The target is a serine/threonine protein kinase from Caballeronia calidae, possibly a single domain of it.

Target sequence: MYSMGIYFLEILLEPIPGDGWTGAARFSRRDDYKRHADVPKAVFPSHIVRPTKGSAEAAIADWARGLVETSADVVEASLRLAGEA

Starting minibinder sequence: HSEEEDEDILIKIIILLLRILFILRDYFYDIEANAGGGFSFFGASANGSSATGTAIEIIEEMIELLRDLLKKLLEEKDKKQ

A model of the two together, with the target as the first chain:
């Protein structure tokens, strides 16, 4: 799990048949953990594929940072929707 | 359907479309990087595959339109609260 400003970032890795690794970024808000309730989470699948688990994790983490930098509004909207369910 | 339920459904659809567009955009970026394999200086905008570059631009335009619409819908939802 990574700390990314107001967000926590979890990289969800998955092996691909035929060698390699892919995954998704799961965001949550740091402040939501203070309430001890189920914390809203938003998953953003990536297209990233790498030969090793470590290289996939690093690439997806960098990609996820880009999402926050360019598309934080989408991340927040997704978290809001998850919390309203 | 109430207005609030229709707006919530539309917001969910827009977020889903944005997730799909992010994957598709990044997939085309990966194709472009593999197909070129070389450096991109001034030619970055003219990358070896013009079709892939055009697709990326269209996807980026779609992303921006959907982000603007999402912002508007969420602002309207907040004002009705």
């Amino acid at each position: 799990m990574y700390s990314m400003g107001i967000y926590f970032l979890e990289i969800l890795l998955e092996p691909i048949p035929g060698d390699g690794w892919t995954g998704a970024a799961r965001f949550s808000r740091r402040d939501d953990y203070k309430r001890h309730a189920d914390v809203p989470k938003a998953v953003f699948p990536s297209h990233i594929v790498r030969p090793t688990k470590g290289s996939a994790e690093a690439a997806i983490a960098d990609w996820a940072r880009g999402l926050v930098e360019t598309s934080a509004d989408v991340v927040e909207a997704s978290l809001r929707l998850a919390g309203e369910a | 359907h109430s207005e609030e339920e229709d707006e919530d459904i539309l917001i969910k659809i827009i977020i889903l479309l944005l997730r799909i567009l992010f994957i598709l955009r990044d997939y085309f970026y990966d194709i472009e990087a593999n197909a070129g394999g070389g450096f991109s200086f001034f030619g970055a905008s003219a990358n070896g595959s013009s079709a892939t570059g055009t697709a990326i631009e269209i996807i980026e335009e779609m992303i921006e339109l959907l982000r603007d619409l999402l912002k508007k819908l969420l602002e309207e939802k907040d004002k009705k609260q």

All structures and changes in binding described here came from a computational model, and none was measured.

## Variant 1: D78N

D78N reduced predicted binding relative to the starting design. Asp78, on the binder's second helix, had formed a salt bridge with the target's Arg80. Asparagine is similar in size but neutral, so the lost charge was the likely cause, although the variant could not be placed reliably on the target. The starting design remained the current lead.

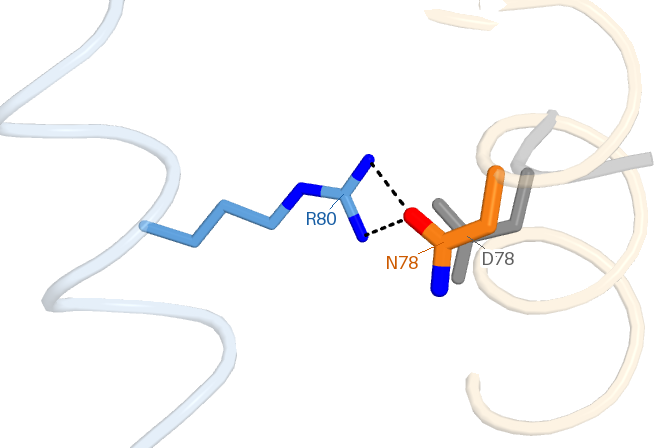
D78N beside the target's Arg80, with the old side chain in gray, the new one in orange and target residues in blue. Throughout, dashed lines are the polar contacts of just the one model drawn; the text goes by what most predictions agree on, which may be fewer bonds.

## Variant 2: D26L + R67Q + K77Q

With D26L + R67Q + K77Q, predicted affinity decreased sharply. In the binder's first helix, Asp26 had hydrogen-bonded to the target's Trp63. In the second, Lys77 had paired with the target's Glu84, while Arg67 had formed a salt bridge with the target's Asp73, hydrogen-bonded to its Thr70 backbone and rested against its Val74. Neutral replacements cannot form salt bridges, but the modelled complex was uncertain and no single mutation could be blamed.

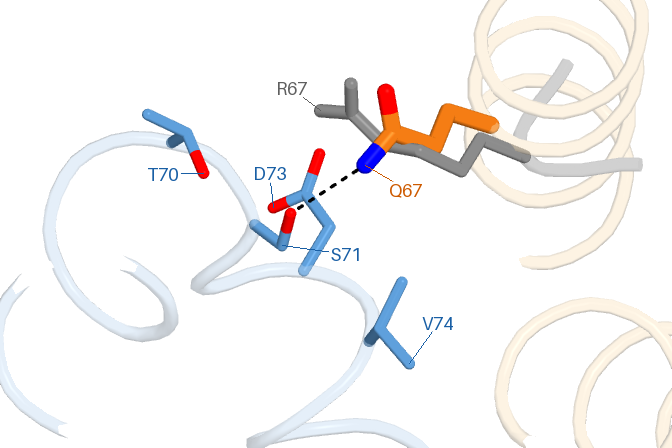
R67Q with the target's Thr70, Ser71, Asp73 and Val74.

## Variant 3: R67P

R67P was predicted to be very harmful. Proline offers neither the charge nor the hydrogen-bond donors with which the binder's Arg67 had engaged the target's Asp73 and Thr70, and it tends to distort helices. Either effect could have contributed, as no dependable binding arrangement emerged.

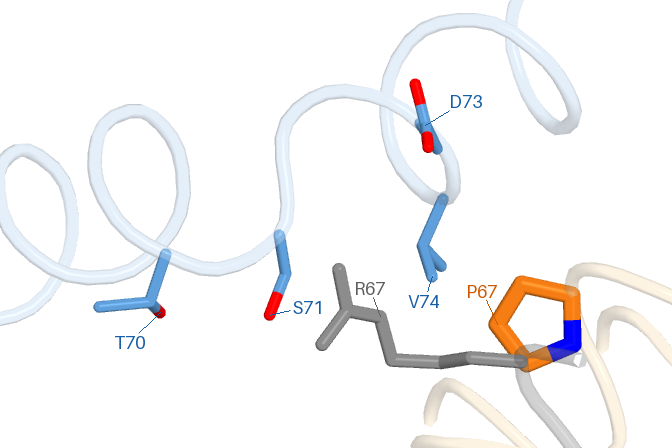
R67P near the target's Thr70, Ser71, Asp73 and Val74.

## Variant 4: I23K

I23K improved predicted binding. Ile23, on the binder's first helix, had touched the target's Pro45, whereas lysine lay along the adjoining loop at Ser46 and His47. The binder's Arg19 also gained a hydrogen bond to the backbone of the target's Val43. A long, flexible side chain with a polar tip may have suited this loop better than a branched hydrocarbon. This variant became the current lead.

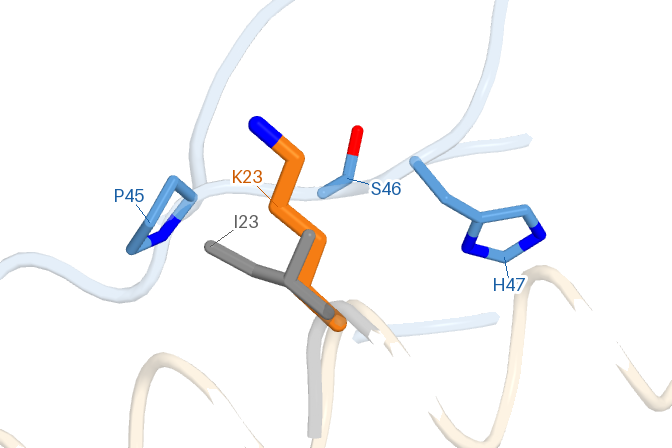
I23K beside the target's Pro45, Ser46 and His47.

## Variant 5: F39A

Predicted binding was essentially unchanged by F39A. Position 39 lay in a binder loop, where neither phenylalanine nor alanine made lasting contact with the target, which probably explained why the ring was dispensable. The mutation was not kept.

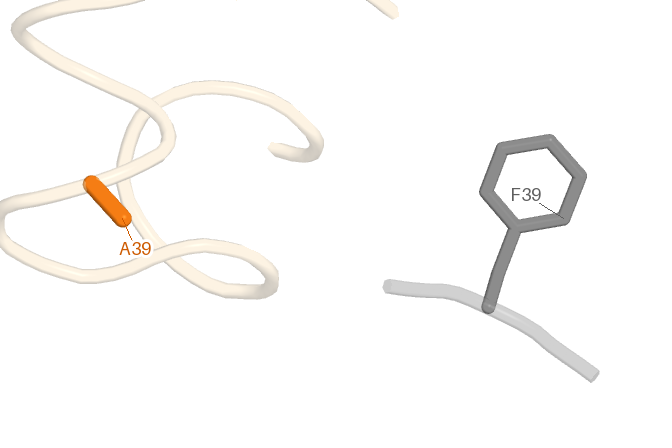
F39A, with the old binder laid onto the new pose and no target residue close enough to be drawn.

## Variant 6: D8K + L70I + D78A

D8K + L70I + D78A greatly reduced predicted binding. Lysine at binder position 8 reached the target's Leu81, and Ile70 kept leucine's contact with the target's Ala77. Alanine at binder position 78, however, gave up the salt bridge to the target's Arg80, and the binder's Asp26 lost a backbone hydrogen bond to the target's His47. These losses plausibly outweighed the new contact, though the mutations were not separated here.

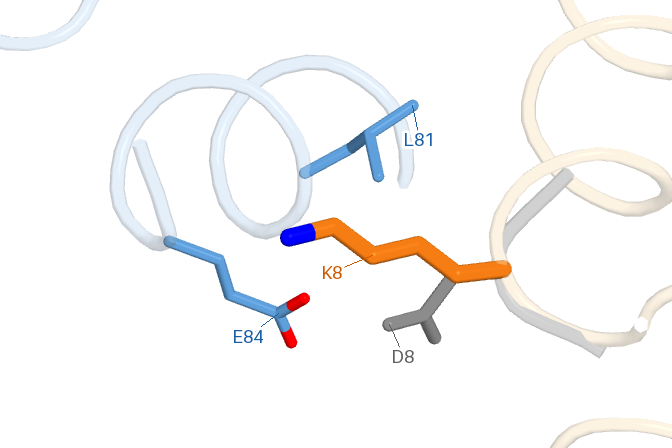
D8K with the target's Leu81 and Glu84.

## Variant 7: R67N

Predicted affinity fell steeply with R67N, and the binder's position on the target became uncertain. Asparagine can donate hydrogen bonds, but it is short and cannot form a salt bridge with the target's Asp73. Since it is less disruptive to a helix than proline, the result suggested that arginine's own reach and charge mattered.

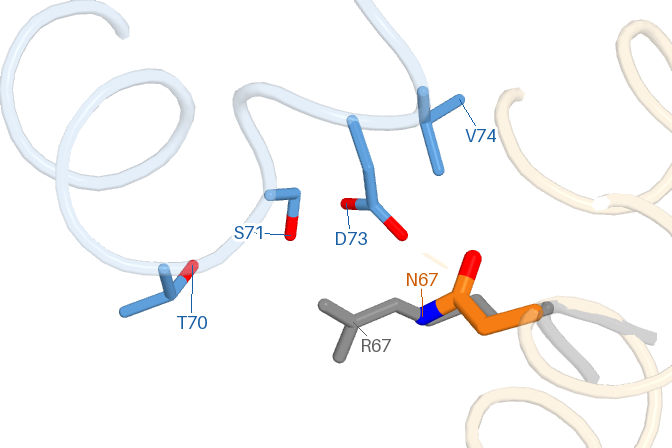
R67N, with the variant laid onto the earlier design's pose, near the target's Thr70, Ser71, Asp73 and Val74.

## Variant 8: L18Y + F22Y + K23L

The combination L18Y + F22Y + K23L was predicted to be severely harmful. On the first helix, Leu18 had covered the target's Val74, and Phe22 had nestled among its Phe44, Leu67, Ser71 and Val74. Tyrosines may have crowded this largely nonpolar patch or buried unpaired hydroxyls, while Leu23 removed the polar tip beside the target's loop. Without a trustworthy model of the complex, these remained possibilities.

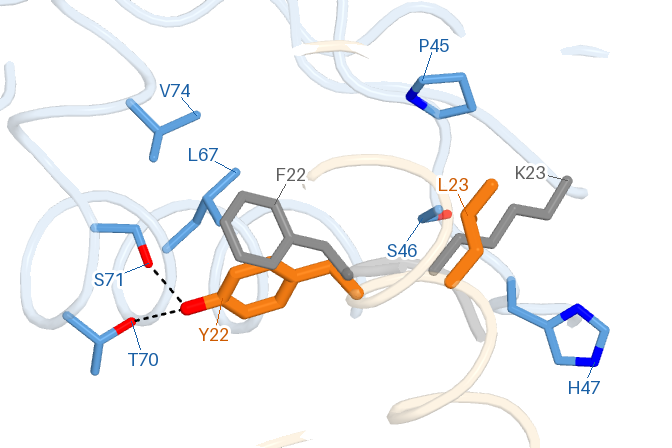
F22Y and K23L with the target's Pro45, Ser46, His47, Leu67, Thr70, Ser71 and Val74.

## Variant 9: D78A

On its own, D78A greatly decreased predicted affinity. The salt bridge to the target's Arg80 disappeared, and the binder's Leu74 also lost its contact with that arginine. Together with D78N, this pointed to a need for the carboxylate. It also showed that D78A could have accounted for the drop in variant 6.

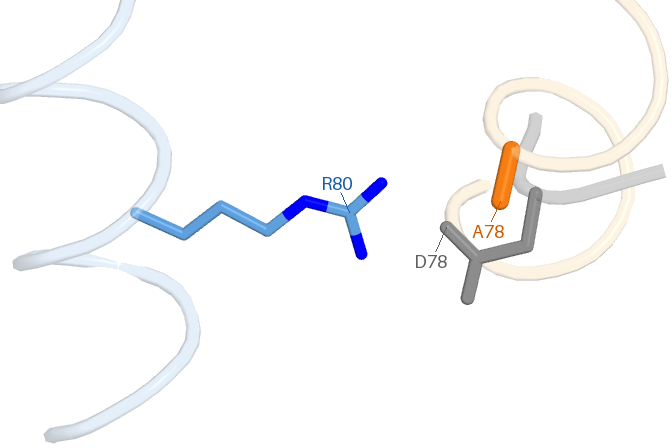
D78A opposite the target's Arg80.

## Variant 10: D26G + K77R

D26G + K77R increased predicted affinity. The binder's Gly26 kept the backbone hydrogen bond to the target's His47 but gave up aspartate's side-chain contacts with His47 and Trp63. Arg77, like the lysine before it, paired with the target's Glu84 while lying near the positively charged Arg80. Elsewhere, the binder's Asp30 and Leu74 lost their hold on the target's His47 and Arg80, respectively. The contacts did not explain the gain, and both mutations were carried into the current lead.

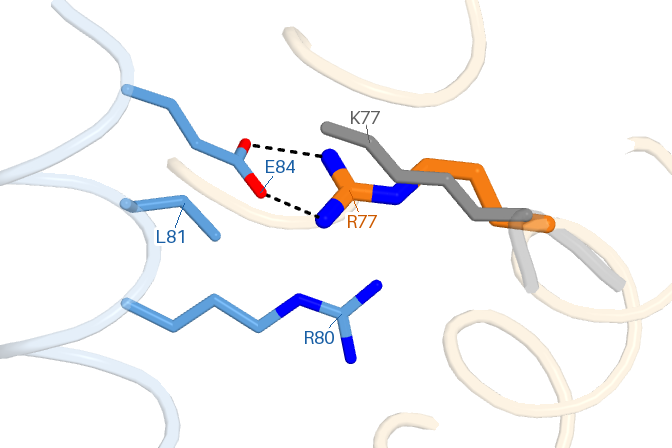
K77R with the target's Arg80, Leu81 and Glu84.

## Variant 11: K12F + L74P + D78E

Predicted binding was strongly reduced by K12F + L74P + D78E. The binder's Phe12 touched the target's Leu81 as lysine had, but Pro74 lost leucine's faint contacts with the target's Ala77 and Arg80. Glu78 kept the negative charge yet failed to pair with Arg80, and the binder's Arg77 lost its salt bridge to the target's Glu84.

The binder's Asp8 picked up contact with the target's Leu81 but came near the like-charged Glu84, and its Leu70 gained contact with the target's Val74. Proline may have distorted the end of the second helix, so this was no clean test of glutamate.

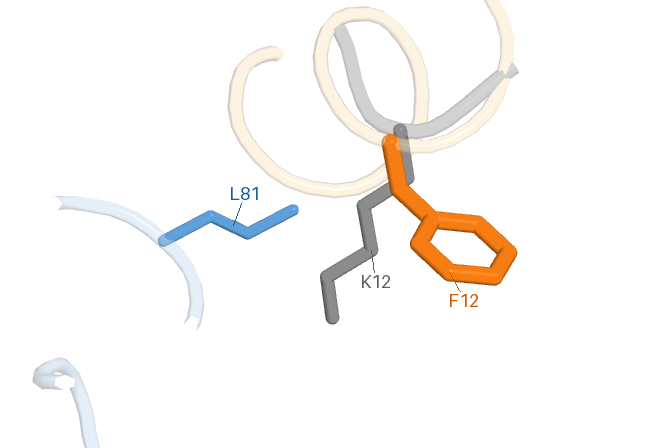
K12F beside the target's Leu81.

## Variant 12: D8T + R19I + A46S

Predicted binding improved with D8T + R19I + A46S. The binder's Ile19 gave up arginine's hydrogen bond to the target's Val43 backbone but stayed against its Phe44, a natural partner for a hydrocarbon side chain. Thr8 just grazed the target's Leu81 and removed a negative charge that had sometimes approached its Glu84. Binder position 46, in a loop, stayed clear of the target. No mutation could be credited individually, and all three entered the current lead.

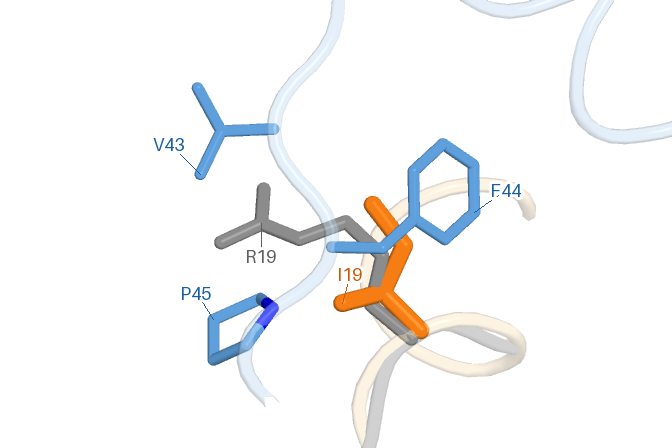
R19I with the target's Val43, Phe44 and Pro45.

## Variant 13: K23R + E57S + K72E

K23R + E57S + K72E was predicted to be harmless, with no clear gain. The binder's Arg23 kept lysine's contacts with the target's Pro45 and Ser46, trading contact with His47 for a hydrogen bond to the Ser46 backbone. Positions 57 and 72 on the second helix engaged the target neither before nor after. Either long, basic residue thus seemed acceptable at position 23, and the current lead was retained.

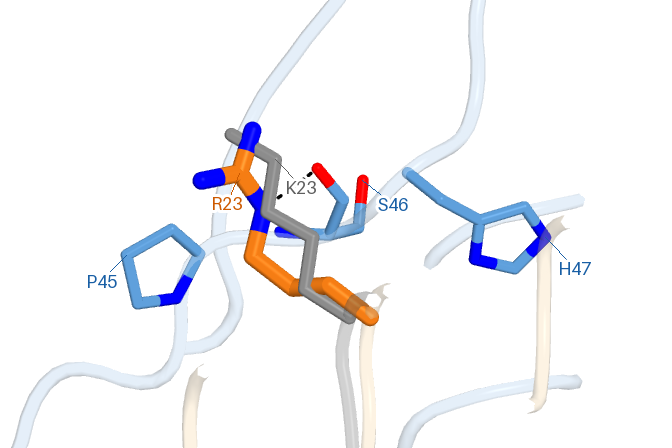
K23R beside the target's Pro45, Ser46 and His47.

## Variant 14: K12F + I19M + D78W

For K12F + I19M + D78W, predicted affinity decreased greatly. The binder's Phe12 and Met19 preserved the contacts with the target's Leu81 and Phe44, while Trp78 leaned on the target's Arg80 without a salt bridge. The binder's Ile11 and Lys23 also lost contact with the target's Leu81 and Pro45, respectively, and its Arg77 moved away from Arg80. The missing carboxylate was the likeliest cause given the single mutations at position 78, though the others may have contributed.

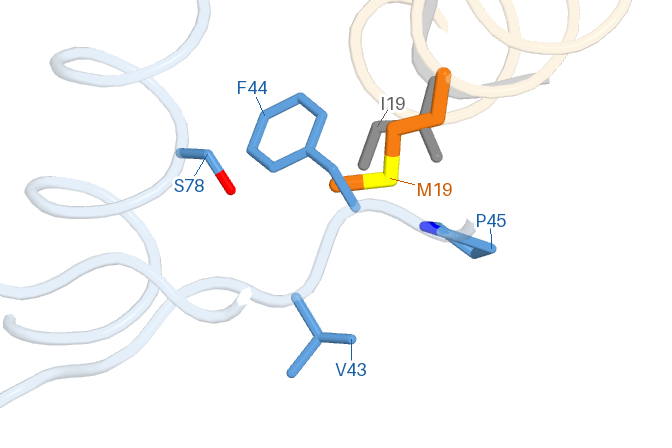
I19M with the target's Val43, Phe44, Pro45 and Ser78.

## Variant 15: R67Y + L70Y

R67Y + L70Y caused a large reduction in predicted binding and left the docking uncertain. Tyrosine could not replace the salt bridge between the binder's Arg67 and the target's Asp73. The binder's Leu70 had fitted against the target's small Val74 and Ala77, where a ring may have been too bulky, but losing Arg67 could have been enough by itself.

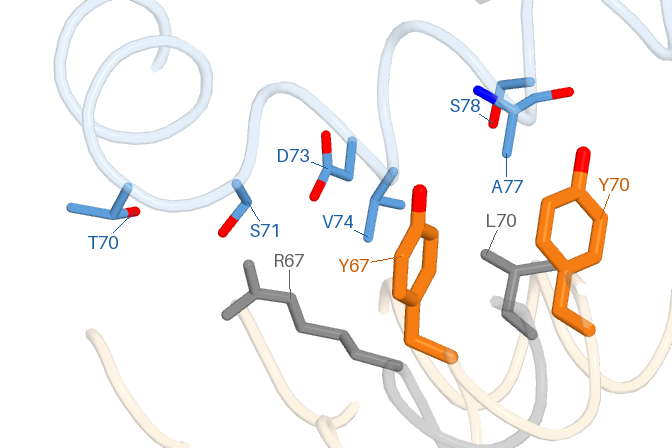
R67Y and L70Y with the target's Thr70, Ser71, Asp73, Val74, Ala77 and Ser78.

## Variant 16: R67A + D78Y

R67A + D78Y was predicted to be highly harmful. The binder's Ala67 only brushed the target's Val74, with no bond to Asp73 or Thr70, and Tyr78 lay against the target's Arg80 without balancing its charge. The binder's Leu74 gained contact with the target's Ala77, and its Arg77 no longer sat near Arg80, but these shifts apparently could not offset the lost salt bridges.

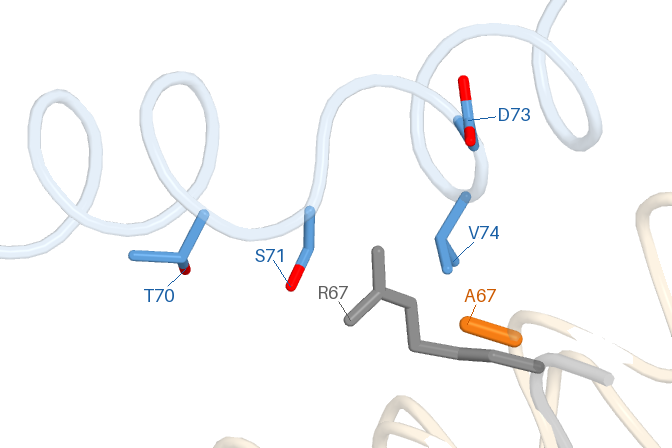
R67A opposite the target's Thr70, Ser71, Asp73 and Val74.

## Variant 17: Y27Q + R67F

Y27Q + R67F sharply decreased predicted affinity, and no reliable complex was obtained. Tyr27, on the binder's first helix, had only skimmed the target's His47. Phenylalanine at binder position 67 could not supply arginine's polar bonds to the target's Asp73 and Thr70, making it the more probable cause.

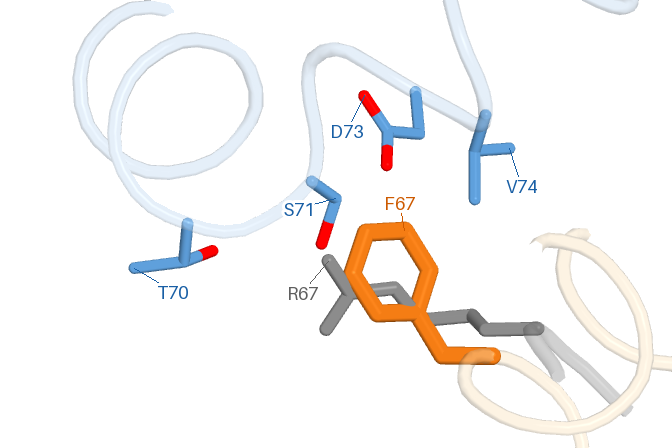
R67F near the target's Thr70, Ser71, Asp73 and Val74.

## Variant 18: K23I + G37A + G53A

With K23I + G37A + G53A, predicted binding was reduced. The restored Ile23 of the binder touched the target's Pro45 and His47 but not its Ser46, while the binder's Leu74 regained contact with the target's Arg80. Binder positions 37 and 53 stayed off the interface. The decline mirrored the gain from I23K, although the alanines could also have affected the binder's fold.

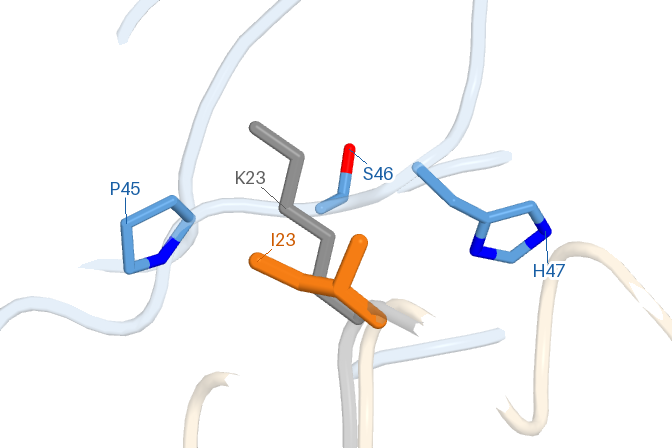
K23I beside the target's Pro45, Ser46 and His47.

## What the predictions favor

The best design was variant 12, carrying D8T + R19I + I23K + D26G + A46S + K77R. Its predicted binding was greatly improved over the start, and its interface was modelled with confidence.

Final sequence: HSEEEDETILIKIIILLLIILFKLRGYFYDIEANAGGGFSFFGASSNGSSATGTAIEIIEEMIELLRDLLKKLLEERDKKQ

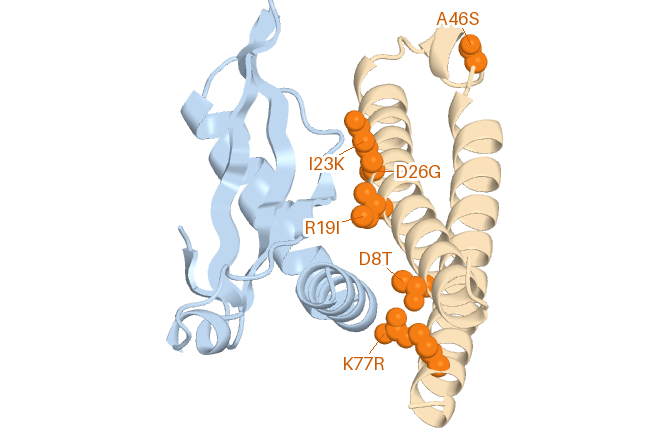
The whole final complex, with the target in pale blue, the binder in pale orange and the side chains that differ from the start as orange spheres.

The predictions most clearly favored two charged residues on the binder's second helix: Arg67, facing the target's Asp73 and Thr70 backbone, and Asp78, facing its Arg80. Every variant that replaced either had reduced predicted binding, including the single mutations. The binder's Arg77 added a salt bridge to the target's Glu84, which lysine could also form.

The rest of the interface was largely nonpolar. The binder's Ile15, Leu18, Ile19, Phe22 and Leu70 covered the target's Phe44, Leu67, Val74 and Ala77, and its Ile11 and Lys12 met the target's Leu81. Hydrophobic side chains of about these sizes appeared suitable for the central patch, though none was tested alone.

Along the target's Pro45, Ser46 and His47, the predictions favored a long, basic side chain at binder position 23 over isoleucine. The binder's Gly26 backbone and Asp30 hydrogen-bonded to that histidine, and position 26 did not appear to need a side chain.

The main things to avoid were neutral replacements at binder positions 67 and 78, even large aromatic ones. On weaker evidence, the predictions also argued against proline in the second helix and tyrosine at binder positions 18, 22 and 70.